Designing a minibinder for a MarR family regulator

The target is a DNA-binding transcriptional regulator of the MarR family from Desulfobotulus, and the sequence used may be just one domain of it. The site spans several helices and nearby loops, mixing nonpolar side chains with polar and charged ones.

Target sequence: MPSYQNFIVFLLAKANQKAQGVLKRYLKPYGLTPVQGLVLEALYNEATLTAGEIGKRLLLDNATVSGVLERLSEAGWIHKTGDTEDRRVIRVSLTRMAMDHQKMLHGDREKVSQEILAPFSHEERIILKRLLRDLYLENDR

The starting binder has 65 residues, with an opening loop and two helices: QNIFALDDDDDDPDNKEFNRKATDYQESFEAWEAGGGKDPADARRLEDALRKYLPRILPMLLYVL

Computed backbone of the complex, before any changes:
């Protein structure tokens, strides 16, 4: 077995696998994948975003964003519209159905958080979230 | 089996590019380690693969946690 089990990258990979596994169970009744839930969360925080902005904010490549947006559109969660000034720009907004689900999805995400973080004390949760946010912000450099 | 990838049995198209990055990272790390960490080209490939893999995890963890 390679020695990378002790590297921080291995630990983050395992945390990600657990987090997405739990989230997947909560999103299954909606027919949503974890990445689709992540994209919807960005749109709940900002009424409209371009496909490019979604990719930059969520660190997703263009192929992934395009596929996720197409599947969300086909399932009735978003509208894609061309920008009136630049047809290469795709604008994304929530459907009425998606807006009606905002409180339920937010509540389910909170339940996912509580399930994953159950082993940790209140102080450990605060520290963990802060360290992850700091690590994320360093990637903008 | 790739220990950095998502769900072995899940054919989720939304994970395709992530799992490719995970494979590239694991292979680059194994090549670097097999060379004893001495080959600068292996070290560069490992660093490049890490820079593509690690950032893909962080927005998801911030969303979920």
């Amino acid at each position: 077995m390679p020695s990378y089990q002790n590297f921080i990258v291995f630990l983050l990979a395992k945390a990600n696998q657990k987090a997405q596994g739990v989230l997947k169970r909560y999103l299954k009744p909606y027919g949503l994948t974890p990445v689709q839930g992540l994209v919807l969360e960005a749109l709940y925080n900002e009424a409209t975003l371009t496909a490019g902005e979604i990719g930059k904010r969520l660190l997703l490549d263009n192929a992934t964003v395009s596929g996720v947006l197409e599947r969300l559109s086909e399932a009735g969660w978003i509208h894609k519209t061309g920008d009136t000034e630049d047809r290469r720009v795709i604008r994304v907004s929530l459907t009425r159905m998606a807006m009606d689900h905002q409180k339920m999805l937010h509540g389910d995400r909170e339940k996912v958080s509580q399930e994953i973080l159950a082993p940790f004390s209140h102080e450990e949760r605060i520290i963990l979230k802060r360290l992850l946010r700091d690590l994320y912000l360093e990637n903008d450099r | 089996q790739n220990i950095f990838a998502l769900d072995d049995d899940d054919d989720d198209p939304d994970n395709k590019e992530f799992n490719r990055k995970a494979t590239d990272y694991q292979e680059s790390f194994e090549a670097w380690e097999a060379g004893g960490g001495k080959d600068p080209a292996d070290a560069r490939r490992l660093e490049d693969a890490l820079r593509k893999y690690l950032p893909r995890i962080l927005p998801m963890l911030l969303y979920v946690l």

All structures and binding outcomes here come from computation, and none from measurement. Each round makes replacements in the binder and is compared with the parent, the best design so far, which stays in place unless a variant outranks it.

Q: Binder Asp7 grazes target Lys24, and binder Leu62 lies against target Leu132, Arg133 and Tyr136. What does D7N+L62F do?

A: Predicted binding is essentially unchanged. Asn7 stays peripheral, while Phe62 keeps target Arg133 and Tyr136 but loses Leu132. The patch seems to accept either nonpolar side chain.

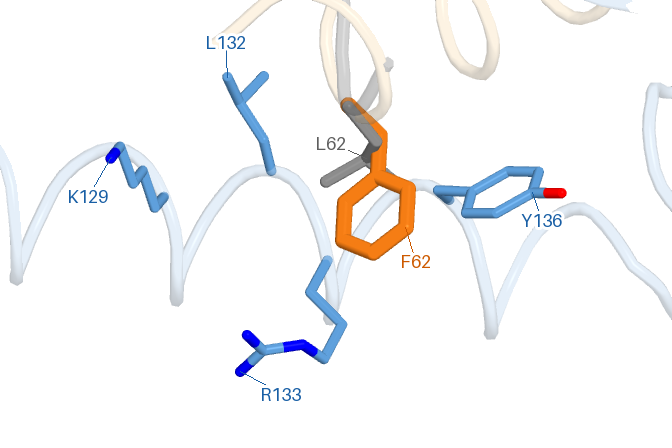
L62F is shown near target Leu132, Arg133 and Tyr136, with the old side chain gray, the new one orange and target residues blue. Each close-up shows one of several predicted models, with close polar atoms joined by dashes; a bond that most other predictions lack is treated as absent in the text.

Q: Binder Asp14 hydrogen-bonds to target Thr33 and Gln36, touches Val35 and Val68, and forms a salt bridge with Arg71. Binder Asn15 brushes target Gln20 and Val35. How does D14E+N15Y fare?

A: It ranks about level with the parent. Glu14 gives up the hydrogen bonds but retains the salt bridge and valine contacts, and Tyr15 hydrogen-bonds to target Gln20. Losses and gains may cancel.

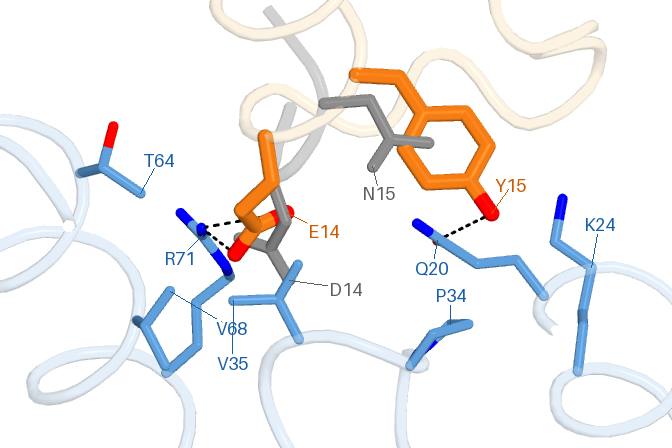
D14E+N15Y is shown with target Gln20, Val35, Val68 and Arg71.

Q: In the second helix, Arg56 touches target Leu60, and Pro59 meets target Leu58, Leu59 and Tyr136. Binder Tyr63 reaches target Leu23, Gly37, Leu38, Glu41 and Arg109. What about R56W+P59S+Y63L?

A: The set is predicted to be harmless. Trp56 rests on target Leu59, and Ser59 keeps target Leu59 and Tyr136. Leu63 holds on to target Leu38 and bonds to Arg109 through its backbone. Tyrosine's wider reach appears dispensable in this combination.

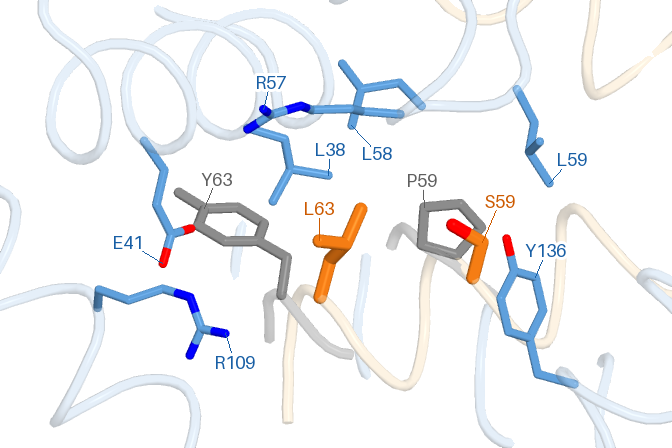
Y63L+P59S is shown with target Leu38, Leu59, Arg109 and Tyr136.

Q: Binder Leu50 sits against target Val9, and binder Pro55 against target Asn139. What follows from L50M+P55A?

A: The pair is predicted to stabilize the complex, and this variant becomes the parent. Met50 keeps target Val9, Ala55 meets target Leu59, and the backbone of binder Arg51 now hydrogen-bonds to target Asn139. Proline lacks the backbone NH that helices rely on, so alanine may let this helix settle better, although neither replacement is tested alone.

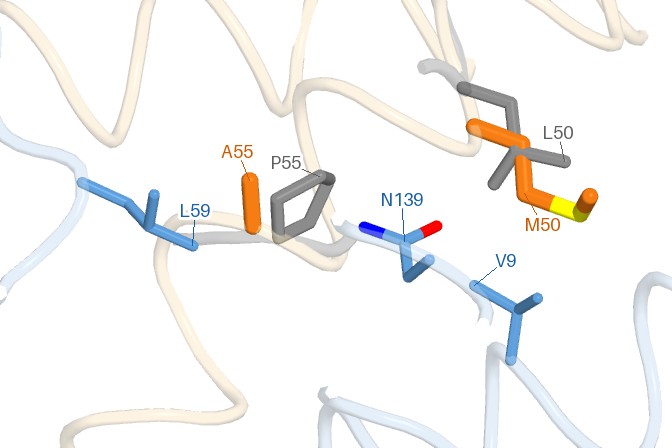
P55A+L50M is shown with target Val9, Leu59 and Asn139.

Q: Binder Asp9 has no lasting contact, Tyr25 engages target Asn6 and Val9, and binder Ile57 touches target Leu12 and Asn16. What does D9G+Y25L+I57H bring?

A: Predicted binding is reduced. Gly9 remains free, Leu25 keeps target Val9 but cannot hydrogen-bond to Asn6, and His57 only skims target Asn16. The lost bond or the lost nonpolar contact with target Leu12 could be responsible.

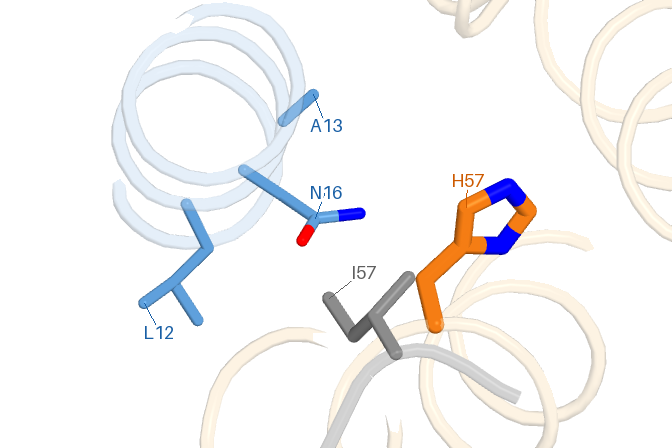
I57H is shown with target Leu12, Ala13 and Asn16.

Q: Binder Leu6 lies along target Gln17 and Gln20, Ala55 touches target Leu59, and binder Leu62 covers target Leu132, Arg133 and Tyr136. Where does L6K+A55K+L62D rank?

A: It ranks lower. Lys6 loses its hold, while Lys55 still meets target Leu59. Asp62 forms a salt bridge with target Arg133 but leaves Leu132. The new charge pair probably cannot repay the nonpolar contact surrendered at positions 6 and 62.

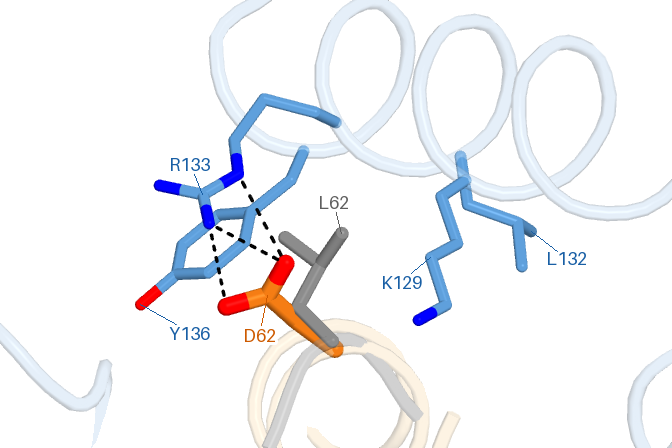
L62D is shown with target Leu132, Arg133 and Tyr136.

Q: Binder Phe29 touches target Asn6, and binder Trp32 grazes target Pro2. Does F29M+W32F matter?

A: Predicted binding stays about the same. Met29 preserves the contact with target Asn6, and Phe32 makes no consistent contact. This edge of the interface seems tolerant.

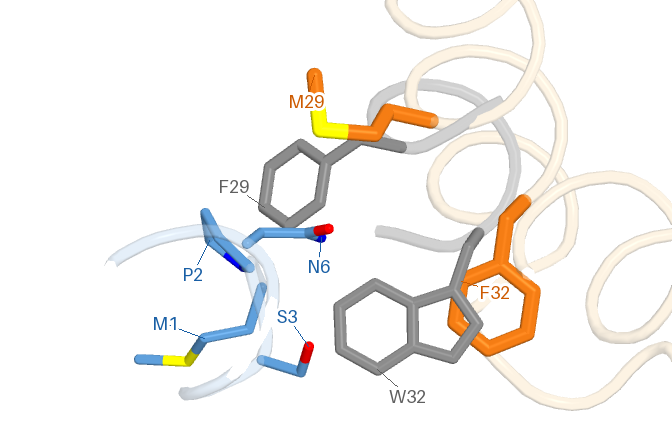
F29M+W32F is shown with target Met1, Pro2 and Asn6.

Q: Binder Phe4 covers target Val9, Phe10 and Ala13. Binder Leu54 touches target Asn139, and binder Val64 touches target Ala19. What is the effect of F4N+L54Y+V64Y?

A: It is predicted to destabilize the complex severely. Asn4 hardly reaches the nonpolar patch, and Tyr54 meets target Leu12. Tyr64 extends to target Leu23, Gly37, Leu38 and Arg109, while binder Tyr63 and Leu61 lose contacts. A missing aromatic anchor and crowding by the new rings are both plausible causes.

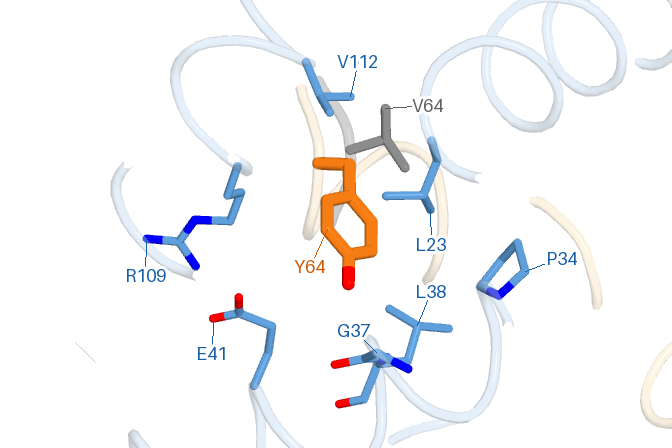
V64Y is shown with target Leu23, Gly37, Leu38 and Arg109.

Q: Binder Asp14 pairs with target Arg71, and Phe29 touches target Asn6. Binder Leu65 nestles against target Ile116 and Leu117, with its backbone bonded to Ser113 and Lys129. How does D14P+F29L+L65K compare?

A: The combination is predicted to be harmful. Pro14 stays by the target's valines but has no salt bridge, and Leu29 shifts to target Phe7. Lys65 leaves target Ile116 and Leu117 and lies against Lys129. Losing either the charge pair or the nonpolar fit could explain the drop.

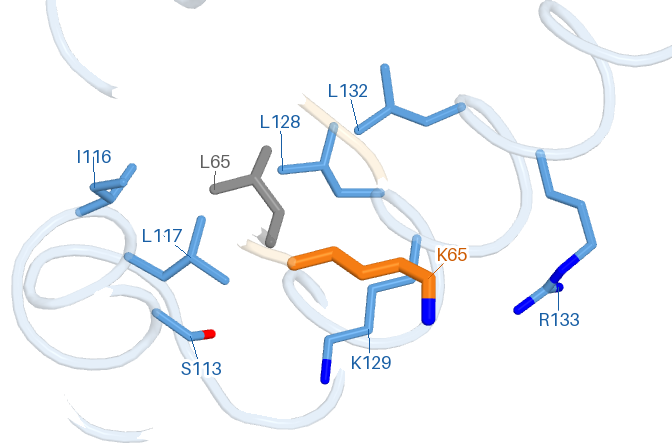
L65K is shown with target Ser113, Ile116, Leu117 and Lys129.

Q: Binder Glu17 hydrogen-bonds to target Thr64 and the backbone of Asp61, despite sharing that aspartate's charge. Binder Leu54 touches target Asn139, and binder Leu58 meets target Leu135 and Tyr136. What happens with E17K+L54F+L58N?

A: It ranks far lower, and the binder can no longer be placed reliably, so there are no new contacts to interpret. A polar asparagine may suit target Leu135 and Tyr136 poorly, but the blame cannot be assigned.

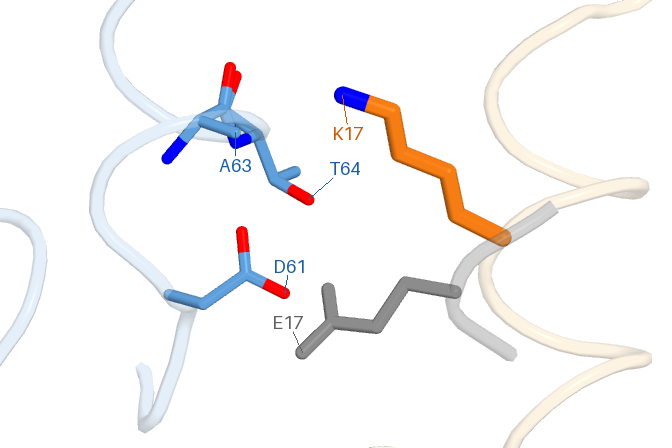
E17K is shown with target Asp61, Ala63 and Thr64.

Q: Binder Ile3 touches target Phe10 and bonds through its backbone to Lys14 and Gln17. Binder Ile57 meets target Leu12 and Asn16, and binder Val64 meets target Ala19. What does I3P+I57V+V64I do?

A: It is predicted to boost binding and is carried forward as the parent. Pro3 and Val57 preserve the earlier contacts, while Ile64 reaches target Gln20 and Leu23 as well as Ala19. Isoleucine may fill that space without a ring's bulk, and proline may stiffen the loop, though their contributions are not separated.

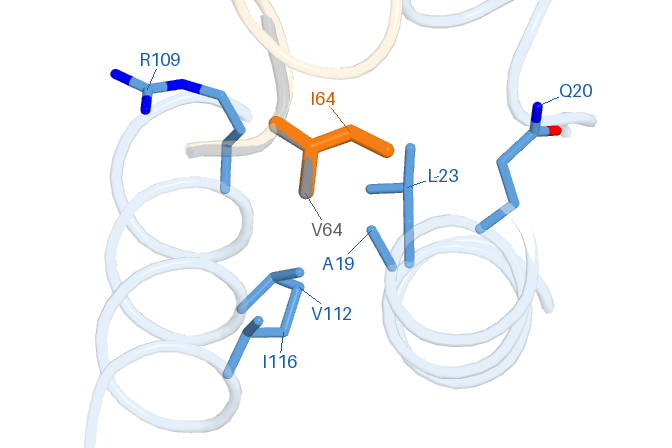
V64I is shown with target Ala19, Gln20 and Leu23.

Q: Binder Glu17 bonds to target Asp61 and Thr64, binder Phe18 skims target Asn16, and binder Arg44 has no regular partner. How does E17H+F18Q+R44K turn out?

A: It is predicted to diminish binding. His17 touches target Ala63 and lacks the glutamate's hydrogen bonds, Gln18 meets target Thr64, and Lys44 stays free. Binder Leu6 also loses its packing with target Gln17 and Gln20, suggesting that the loop shifts.

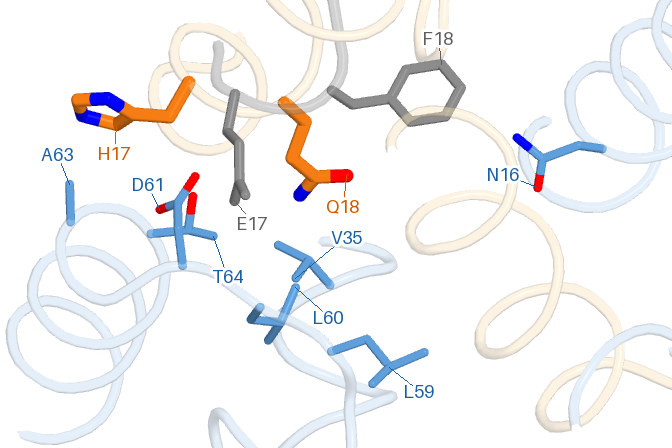
E17H+F18Q is shown with target Asn16, Asp61, Ala63 and Thr64.

Q: Starting from the same Glu17 and Phe18 contacts, what does E17H+F18Q do without R44K?

A: This too ranks lower. His17 and Gln18 take the same partners as before, and binder Leu6 again loses its packing. R44K is therefore not needed for the decline.

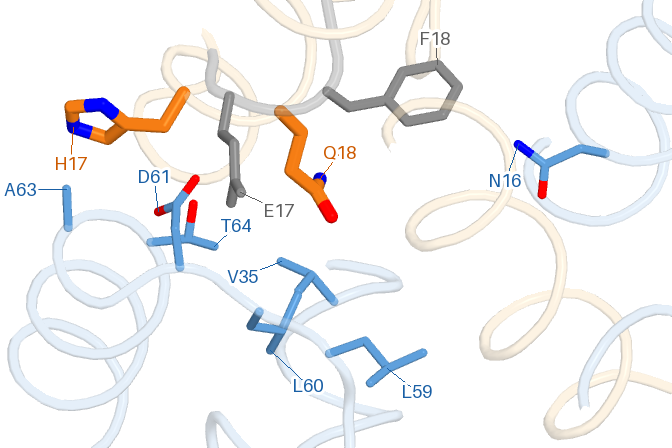
E17H+F18Q is shown beside target Asp61, Ala63 and Thr64.

Q: Binder Glu17 bonds to target Asp61 and Thr64, whereas binder Glu33 has no persistent contact. What about E17H+E33F?

A: Predicted binding is roughly unchanged. His17 lies against target Ala63 and Thr64, and Phe33 just brushes target Pro2. Histidine is tolerated here, which points to F18Q, alone or together with E17H, in the previous two rounds. Phe18's slight target contact does not explain this; it may support the binder's own structure.

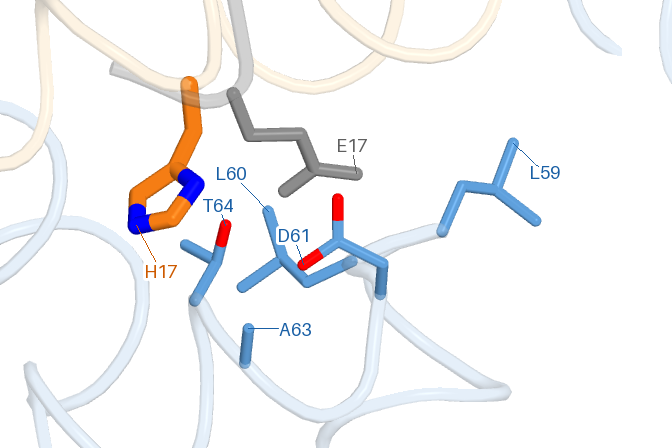
E17H is shown with target Asp61, Ala63 and Thr64.

Q: Neither Lys21 nor Glu33 of the parent touches the target consistently. Does K21I+E33F change anything?

A: The pair is predicted to be harmless. Neither new side chain finds a lasting partner, so the added nonpolar surface presumably goes unused.

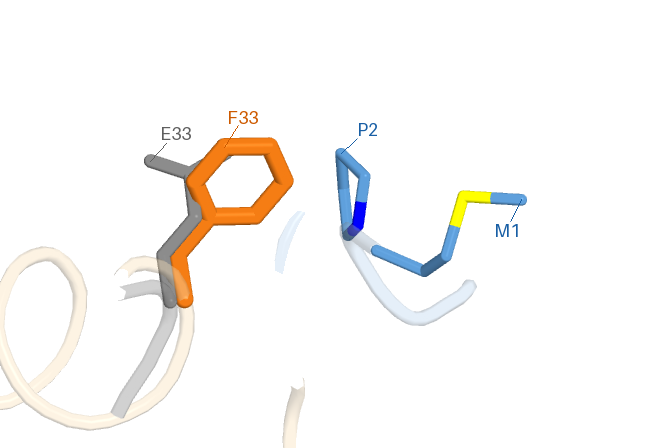
E33F is shown with target Met1 and Pro2.

Q: Binder Asp12 touches target Thr33, Glu17 bonds to target Asp61 and Thr64, and binder Val57 meets target Leu12 and Asn16. Where does D12S+E17Y+V57E land?

A: Predicted binding is greatly reduced. Ser12 loses contact, and Tyr17 touches glutamate's partners without hydrogen-bonding. Glu57 bonds to target Asn16 but abandons Leu12. As with His57, a polar group may be unwelcome there, though other replacements accompany both.

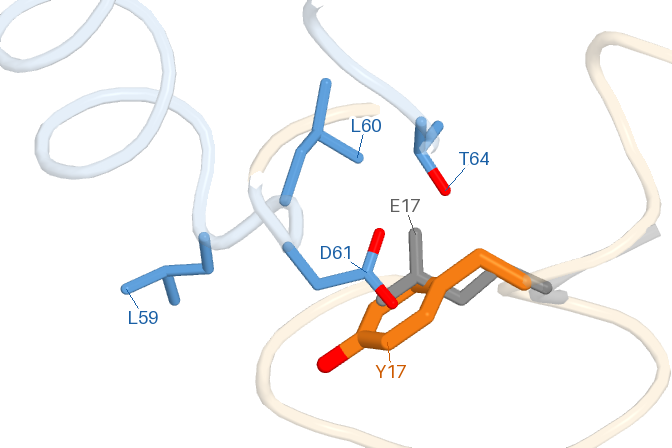
E17Y is shown with target Leu60, Asp61 and Thr64.

Q: Binder Pro13 touches target Arg71, Phe29 touches target Asn6, and binder Leu58 sits among target Leu12, Leu135 and Tyr136. What comes of P13Y+F29L+L58H?

A: The variant ranks lower. Tyr13 adds a hydrogen bond to target Arg71, and Leu29 moves to target Tyr4 and Phe7. His58 keeps only target Tyr136. Leaving the target's leucines is a likely cost, consistent with the Asn58 variant, but F29L also appears only in lower-ranked variants.

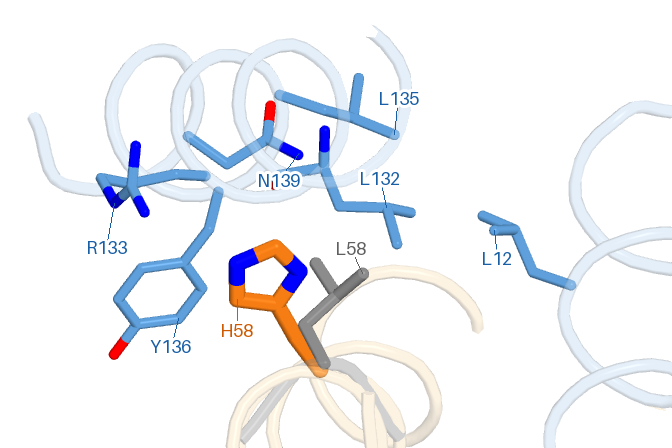
L58H is shown with target Leu12, Leu135 and Tyr136.

The best design overall carries I3P+L50M+P55A+I57V+V64I. It ranks higher than the start, and its interface is modelled with confidence.

Final sequence: QNPFALDDDDDDPDNKEFNRKATDYQESFEAWEAGGGKDPADARRLEDAMRKYLARVLPMLLYIL

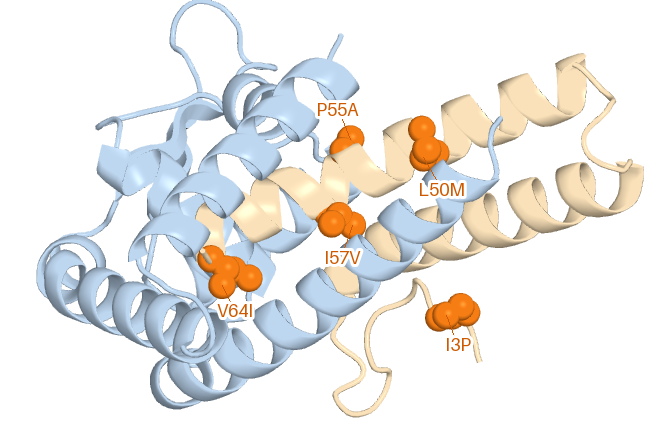
The final complex is shown with the target pale blue, the binder pale orange and side chains that differ from the start as orange spheres.

Q: What does this target want from a binder?

A: Although no replacement is tested singly, the predictions favor a largely nonpolar end to the second helix. That means valine or isoleucine at 57 against target Leu12, leucine at 58 against target Leu135 and Tyr136, and leucine or phenylalanine at 62. Isoleucine at 64 suits target Ala19 and Leu23, and leucine at 65 suits target Ile116 and Leu117. Binder Met60, Leu61 and Tyr63 complete this surface, while Met50 and Ala55 are favored as a pair.

Elsewhere, the predictions favor Pro3, Phe4 and Leu6 along the target's first helix, an acidic residue at 14 facing target Arg71, and keeping binder Phe18 and Tyr25. They argue against polar or charged side chains at binder positions 4, 6, 57, 58, 62 and 65, even where a new hydrogen bond or salt bridge forms, and against aromatic rings at 54 and 64.